# Antibody recognition of a putative gamma-glutamylcyclotransferase

The target was a putative gamma-glutamylcyclotransferase from the FCB group, possibly a single domain of it.

Target sequence: MNFFAYGSLIFEEVMYAVTGRRFEHCEAILVGYSRYQVRNASYPGLIQQINGRIEGVLYKDLDTLSWRQLDRFEGEYYARTAVHVMIDWEETTEAETYVFRETHRSLLSDEPWDSERFRMEHLDAFLGRYPGFERIDSDSTQ

Starting antibody Fv, numbered sequentially along each chain: VH: EVQLQQSGAELVKPGASVKLSCTASGFTFSSNFYHWVKQRPEQGLEWIGRINVFDDIIKYDPKFQGKATITADTSSNSAYLQLSSLTSEDTAVYYCSRYSLYIGLDYWGQGTLVTVSA VL: DIQMTQSPSSLSASLGGKVTITCKASQDIINYLAWYQHKPGKGPRLLIHYASNLQPGIPSRFSGSGSGRDYSFSISNLEPEDIATYYCLQYSKGLTFGGGTKLEIK

Folding the sequences together gives this model.
Amino acid sequence: MNFFAYGSLIFEEVMYAVTGRRFEHCEAILVGYSRYQVRNASYPGLIQQINGRIEGVLYKDLDTLSWRQLDRFEGEYYARTAVHVMIDWEETTEAETYVFRETHRSLLSDEPWDSERFRMEHLDAFLGRYPGFERIDSDSTQ
Amino acid sequence: EVQLQQSGAELVKPGASVKLSCTASGFTFSSNFYHWVKQRPEQGLEWIGRINVFDDIIKYDPKFQGKATITADTSSNSAYLQLSSLTSEDTAVYYCSRYSLYIGLDYWGQGTLVTVSA
Amino acid sequence: DIQMTQSPSSLSASLGGKVTITCKASQDIINYLAWYQHKPGKGPRLLIHYASNLQPGIPSRFSGSGSGRDYSFSISNLEPEDIATYYCLQYSKGLTFGGGTKLEIK
């Protein structure tokens, strides 16, 4: 199953730190969702929103172990959800992504999450907290 | 830095073929889509076709079907445009460009002039 | 096939002035429209994507707007380096360039 990343996992370095593997990937767009910064955090949550549009990355054909590592990395605030994403003006494909649970909506701010700000200001510090994929647990979901 | 470096100018005779190259650096070649664009002297930009290196799908504008052949080689991080059966109508600058689903054609090569002269 | 009609085809303006270029699509392109600057001997330079999003490093005197089928591009406080040909591109379904606008500074 393919994985649609919209937050820290957009960056291949983060994906590798979490899963210990590299995947073929391409740009993708998810429609019907919006992405907001989690309060007092550098990472986002995804919620359904009419007319929303999210630019992210599609990772191809994740194995079962990688999915377990992602589930552990994302933790209890997110639910793995089936979606369809656009990869070209003529192509959509099936994927799963992590949608912020409604029961935790109050943890999301009104501030849209900015992937370039994350790359510039937070990526190196984020990677410094992950010495390798084998140290991922529920507390490391950002 | 992101760069698309194109091969040098070509002077060729009618009826010949030419193969143009576009070499990528500063990003992952195999995760991207590459487009070719033609500009005749004193005319606008004209889309030729594209290769989606991620899934190896190639598409052409119908008027370039049979004229243009687009390929890619991941070992050299290069996309190619071959033009066959050249005529004076093929005299143009040919650009390669990277396609972003979010942005459109975001980075361009410097262009390659092809001159078809008897 | 989506047709793009760009107007005007040529334009002459004074330094420090403002110009506006328009592109009209034959159908709704839902803001998948880019604007390019093209100077002789160089590849086109992307200025604006998704109708209004200014590319990094591009001065704020460049702007874009519009929705649906109707899009506009403006340059304020014209400078000599703005002499170029400008193109729109729709990338909603296939790729279609506008016909171009040659800008001269008088």

All structures, and all gains, losses and ties described here, were computed rather than measured.

## Heavy-chain loops beside target E27

The first variant replaced Y with F at heavy-chain position 102, in CDR-H3, and predicted binding was stronger. The tyrosine had lain against target E27, I29 and E55 and hydrogen-bonded to the G56 backbone. Phenylalanine gave up that bond but extended the packing to target A28 and G56, suggesting that the ring mattered more than its hydroxyl. This variant became the parent.

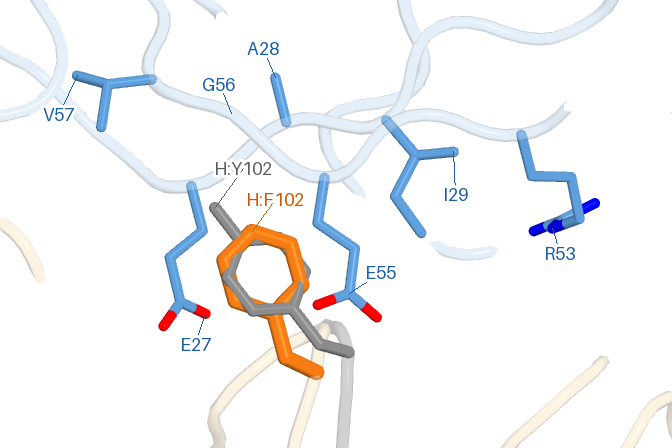
Heavy-chain Y to F at position 102 near target E27, I29, E55 and G56, with the old side chain gray, the new one orange and the target blue. These views use one predicted model apiece and draw its polar contacts as dashes; the description keeps to bonds found in a majority of the models.

Replacing N with Y at heavy-chain position 32, in CDR-H1, was predicted to be helpful. Asparagine had made no consistent target contact, and tyrosine only grazed target E27. Neighboring heavy-chain S31 gained a hydrogen bond to target H25, so the benefit may have been indirect. The replacement was carried forward.

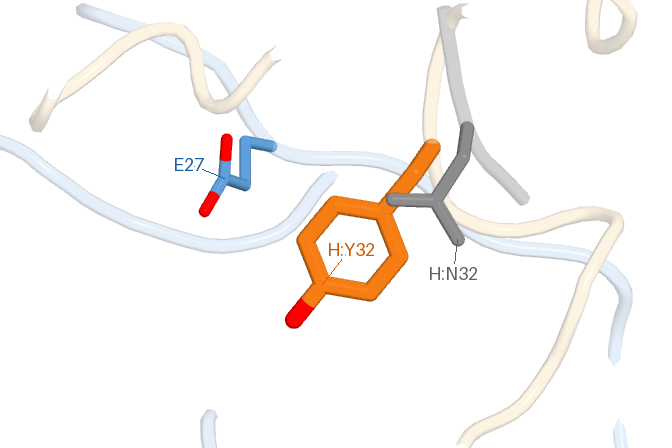
Heavy-chain N to Y at position 32, with target E27.

## Around target W89, E90 and E91

With K to W at heavy-chain position 59, in CDR-H2, predicted binding was essentially unchanged. Lysine had just brushed target W89 and E91, and the bulkier tryptophan found no lasting partner, consistent with a peripheral position. The parent was retained.

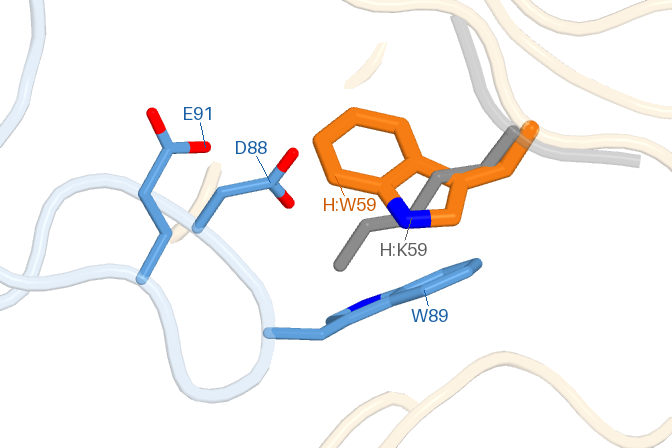
Heavy-chain K to W at position 59, with target D88, W89 and E91.

K to R at light-chain position 93, in CDR-L3, was predicted to be harmless but no improvement. Arginine preserved the salt bridge to target E90, though not lysine's packing against it. Either positive side chain apparently served, and lysine stayed.

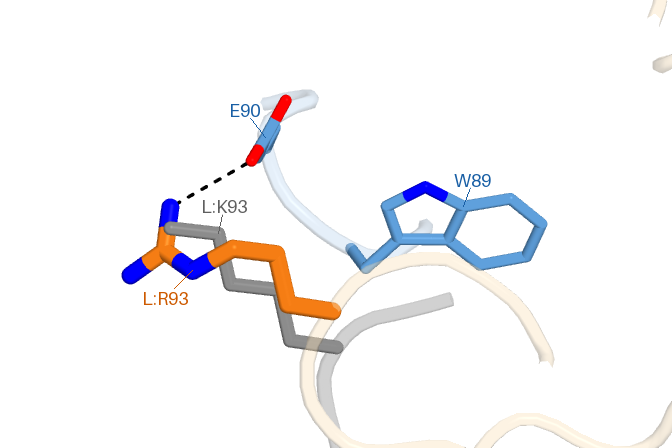
Light-chain K to R at position 93, with target W89 and E90.

## The target strands facing CDR-H2 and CDR-H3

Predicted binding weakened with F to V at heavy-chain position 54. This CDR-H2 phenylalanine had covered target H25, C26, L58 and K60, while its backbone hydrogen-bonded to K60. Valine made only glancing contact with target E24 and K60 and was probably too short to span the patch. It was not kept.

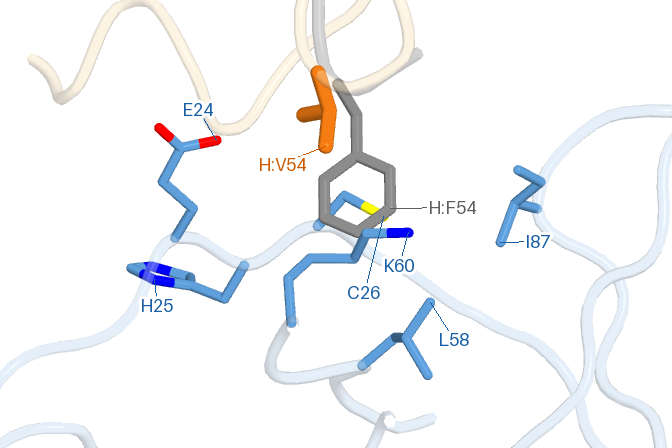
Heavy-chain F to V at position 54, with target E24, H25, C26, L58 and K60.

L to F at heavy-chain position 101, in CDR-H3, was predicted to be harmful. Leucine had nestled among target E27, A28, I29, I87 and D88. Phenylalanine kept the backbone hydrogen bond to E27 and reached M86, but no longer packed against E27 or A28. A flat, rigid ring seemed to fit less well than a branched aliphatic chain, and leucine remained.

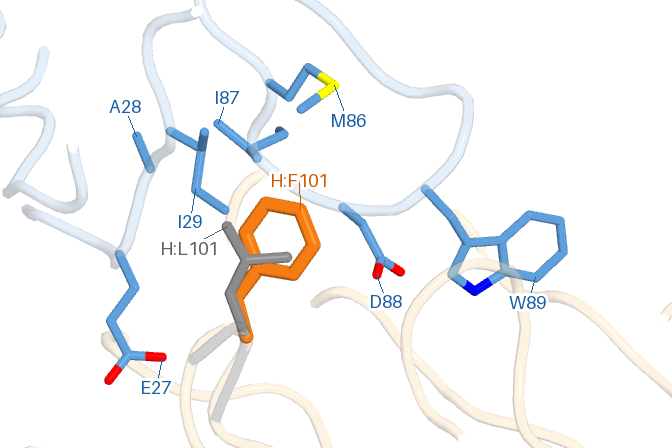
Heavy-chain L to F at position 101, with target E27, A28, I29, M86, I87 and D88.

When F became N at heavy-chain position 102, predicted binding was much weaker. Asparagine formed hydrogen bonds to target R53 and E55 and still touched I29, but lost the ring's contact with E27, A28 and G56. Polar bonds that compete with water apparently could not make up for the lost nonpolar surface. The parent kept phenylalanine.

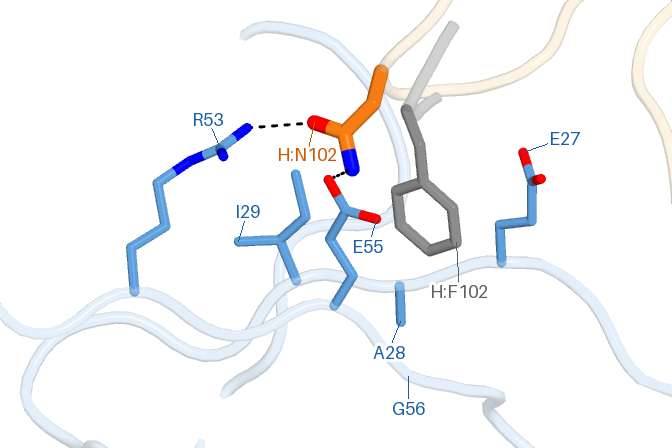
Heavy-chain F to N at position 102, with target E27, I29, R53, E55 and G56.

Another variant combined three heavy-chain replacements, N to K at position 52, Y to M at position 99 and S to R at position 100, and was predicted to be very harmful. Lysine, replacing a CDR-H2 asparagine with only faint contacts, formed a salt bridge to target D88. In CDR-H3, arginine exchanged serine's hydrogen bond to target E27 for a salt bridge, while methionine largely lost tyrosine's packing on target W89. Elsewhere, heavy-chain R50 lost its salt bridge to target E91. No single replacement could be blamed, but added charge pairing did not ensure a better fit. All were discarded.

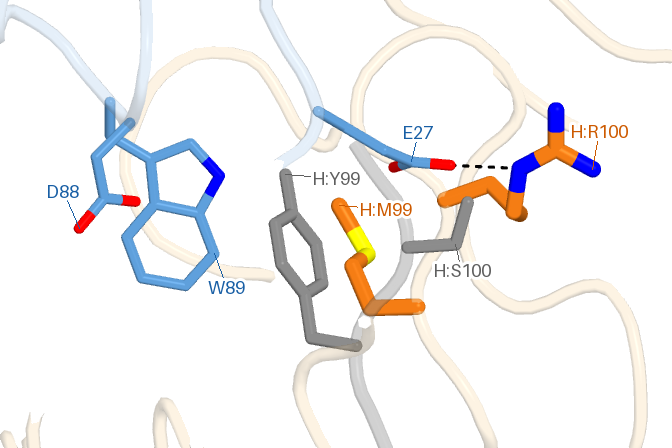
Heavy-chain S to R at position 100 and Y to M at position 99, with target E27, D88 and W89.

## Light-chain CDR-L3

Y to W at light-chain position 91 gave stronger predicted binding. Tyrosine had no persistent target contact, and tryptophan only skimmed target W89, which explained little. Heavy-chain L101 gained packing against target M86, so the larger ring may have helped position CDR-H3. This variant became the parent.

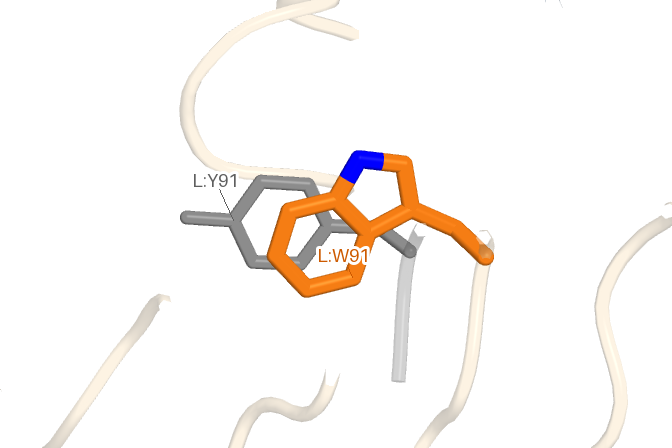
Light-chain Y to W at position 91, with no target residue near enough to be drawn.

## Heavy-chain contacts from target H25 to W89

The heavy-chain combination of S to N at position 30, S to E at position 31 and F to G at position 102 made predicted binding much weaker. In the parent's CDR-H1, S30 had lightly touched target H25 and S31 had hydrogen-bonded to it, while F102 in CDR-H3 covered target E27, A28, I29 and E55. The variant could not be placed reliably on the target, so its contacts were unknown. Removing the ring was a plausible cause, but could not be separated from the other replacements. None was kept.

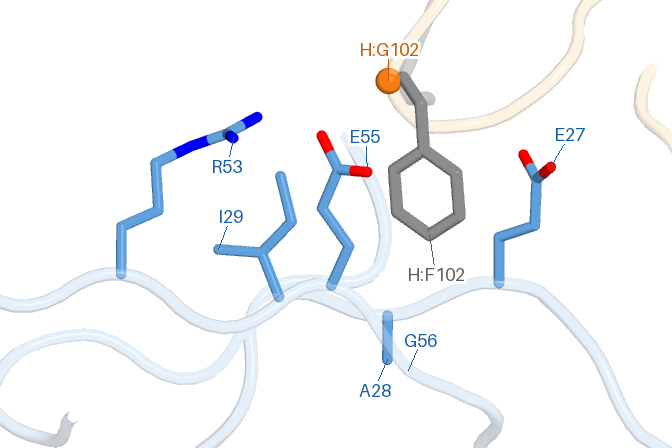
Heavy-chain F to G at position 102, laid onto the parent's pose, with target E27, A28, I29, E55 and G56.

F to Y at heavy-chain position 54 left predicted binding about the same. Tyrosine retained the packing on target H25, C26, L58 and K60 and the backbone bond to K60, and also reached I87. Taken with the valine result, this suggested that the patch favored a large ring, with or without a hydroxyl. The parent stood.

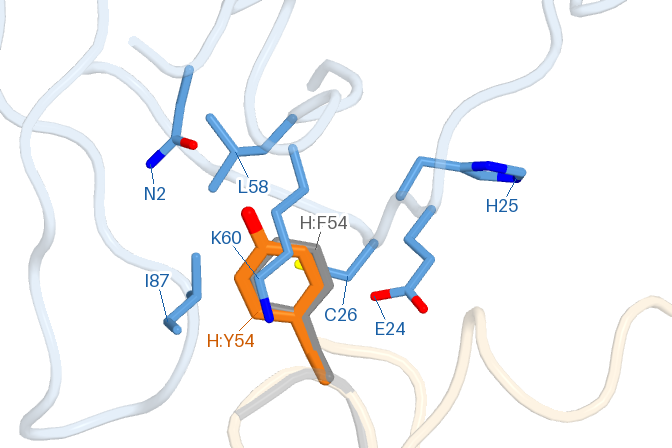
Heavy-chain F to Y at position 54, with target H25, C26, L58, K60 and I87.

S to A at heavy-chain position 100 was predicted to be severely harmful. Alanine lost serine's hydrogen bond to target E27 and scarcely met that residue, and heavy-chain L101 lost contact with target M86. Although heavy-chain F102 gained a backbone bond to target E27, the small, well-placed hydroxyl appeared hard to replace. Serine was retained.

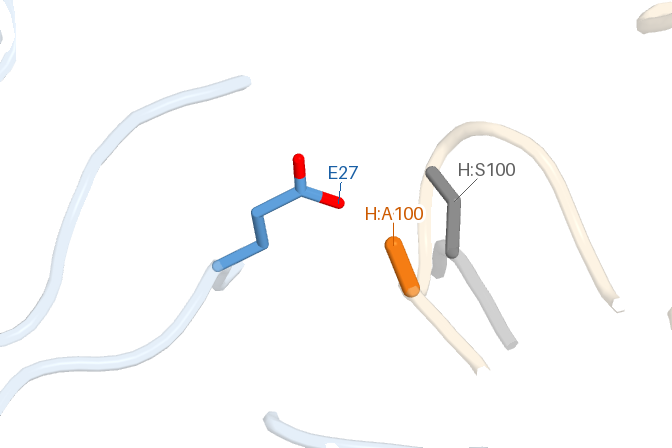
Heavy-chain S to A at position 100, with target E27.

Three heavy-chain CDR-H3 replacements, Y to F at position 99, L to I at position 101 and I to K at position 103, together strengthened predicted binding. Phenylalanine stayed against target W89 but gave up tyrosine's packing and hydrogen bond with D88. Isoleucine kept the backbone bond to target E27 and all of leucine's packing except that on A28. Position 103 had no stable target contact before or after. Light-chain Y32 gained packing on target I29 and M86, hinting at a closer overall fit, but credit could not be assigned to any one replacement. All three entered the parent.

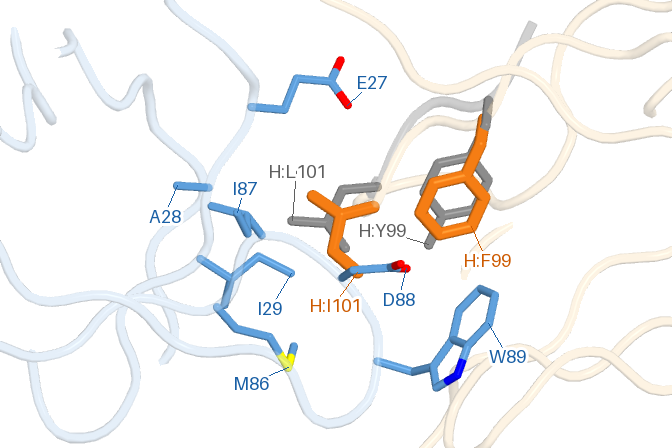
Heavy-chain L to I at position 101 and Y to F at position 99, with target E27, I29, M86, I87, D88 and W89.

Predicted binding became much weaker with I to R at heavy-chain position 101. Arginine touched the same target residues and added a hydrogen bond to the D88 backbone, but formed no salt bridge. Heavy-chain F99 lost its packing on target W89, and light-chain Y32 its hydrogen bond to target R53. A long, charged side chain probably sat poorly among target I29, M86 and I87, and isoleucine was kept.

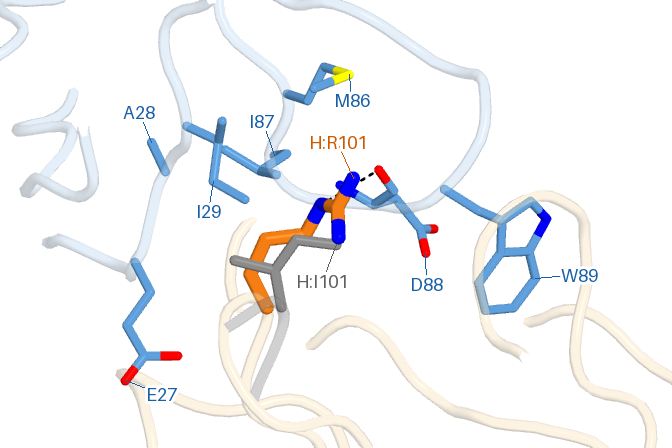
Heavy-chain I to R at position 101, with target E27, I29, M86, I87 and D88.

## The assembled interface

The best design carried heavy-chain Y32, F99, I101, F102 and K103 and light-chain W91. Its predicted binding was much stronger than that of the starting antibody, and its interface was modelled with confidence.

Final sequence: VH: EVQLQQSGAELVKPGASVKLSCTASGFTFSSYFYHWVKQRPEQGLEWIGRINVFDDIIKYDPKFQGKATITADTSSNSAYLQLSSLTSEDTAVYYCSRFSIFKGLDYWGQGTLVTVSA VL: DIQMTQSPSSLSASLGGKVTITCKASQDIINYLAWYQHKPGKGPRLLIHYASNLQPGIPSRFSGSGSGRDYSFSISNLEPEDIATYYCLQWSKGLTFGGGTKLEIK

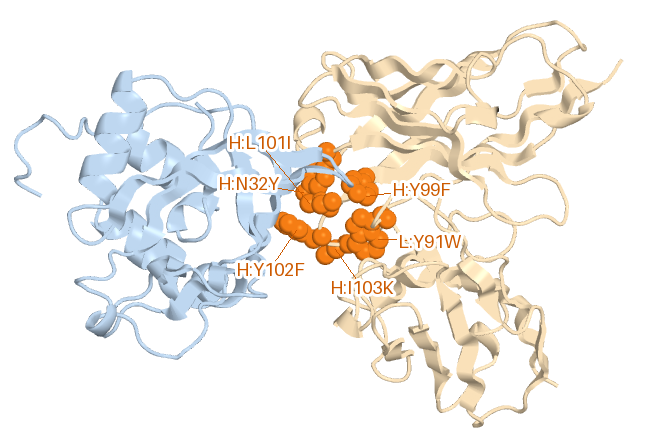
The whole final complex, with the target pale blue, the antibody pale orange and side chains differing from the start as orange spheres.

The predictions favored an interface centered on heavy-chain CDR-H3: serine at position 100 to hydrogen-bond with target E27, a branched aliphatic residue at 101 against target I29, M86 and I87, and phenylalanine at 102 over target I29, E55 and G56. Heavy-chain position 54 needed an aromatic ring across target H25, C26, L58 and K60. Larger rings at heavy-chain 32 and light-chain 91 were also favored, perhaps as indirect support.

Around this core, heavy-chain F99 lay against target W89, S31 hydrogen-bonded to target H25, and R50 paired with target D88 and E91, though none was tested alone. Either lysine or arginine suited light-chain position 93 beside target E90.

In the heavy chain, the predictions argued against shrinking the ring at 54, removing the hydroxyl at 100, placing phenylalanine or arginine at 101, or trading the ring at 102 for a small polar group. Despite the target's acidic surface, new salt bridges and hydrogen bonds did not rescue variants that gave up close nonpolar packing.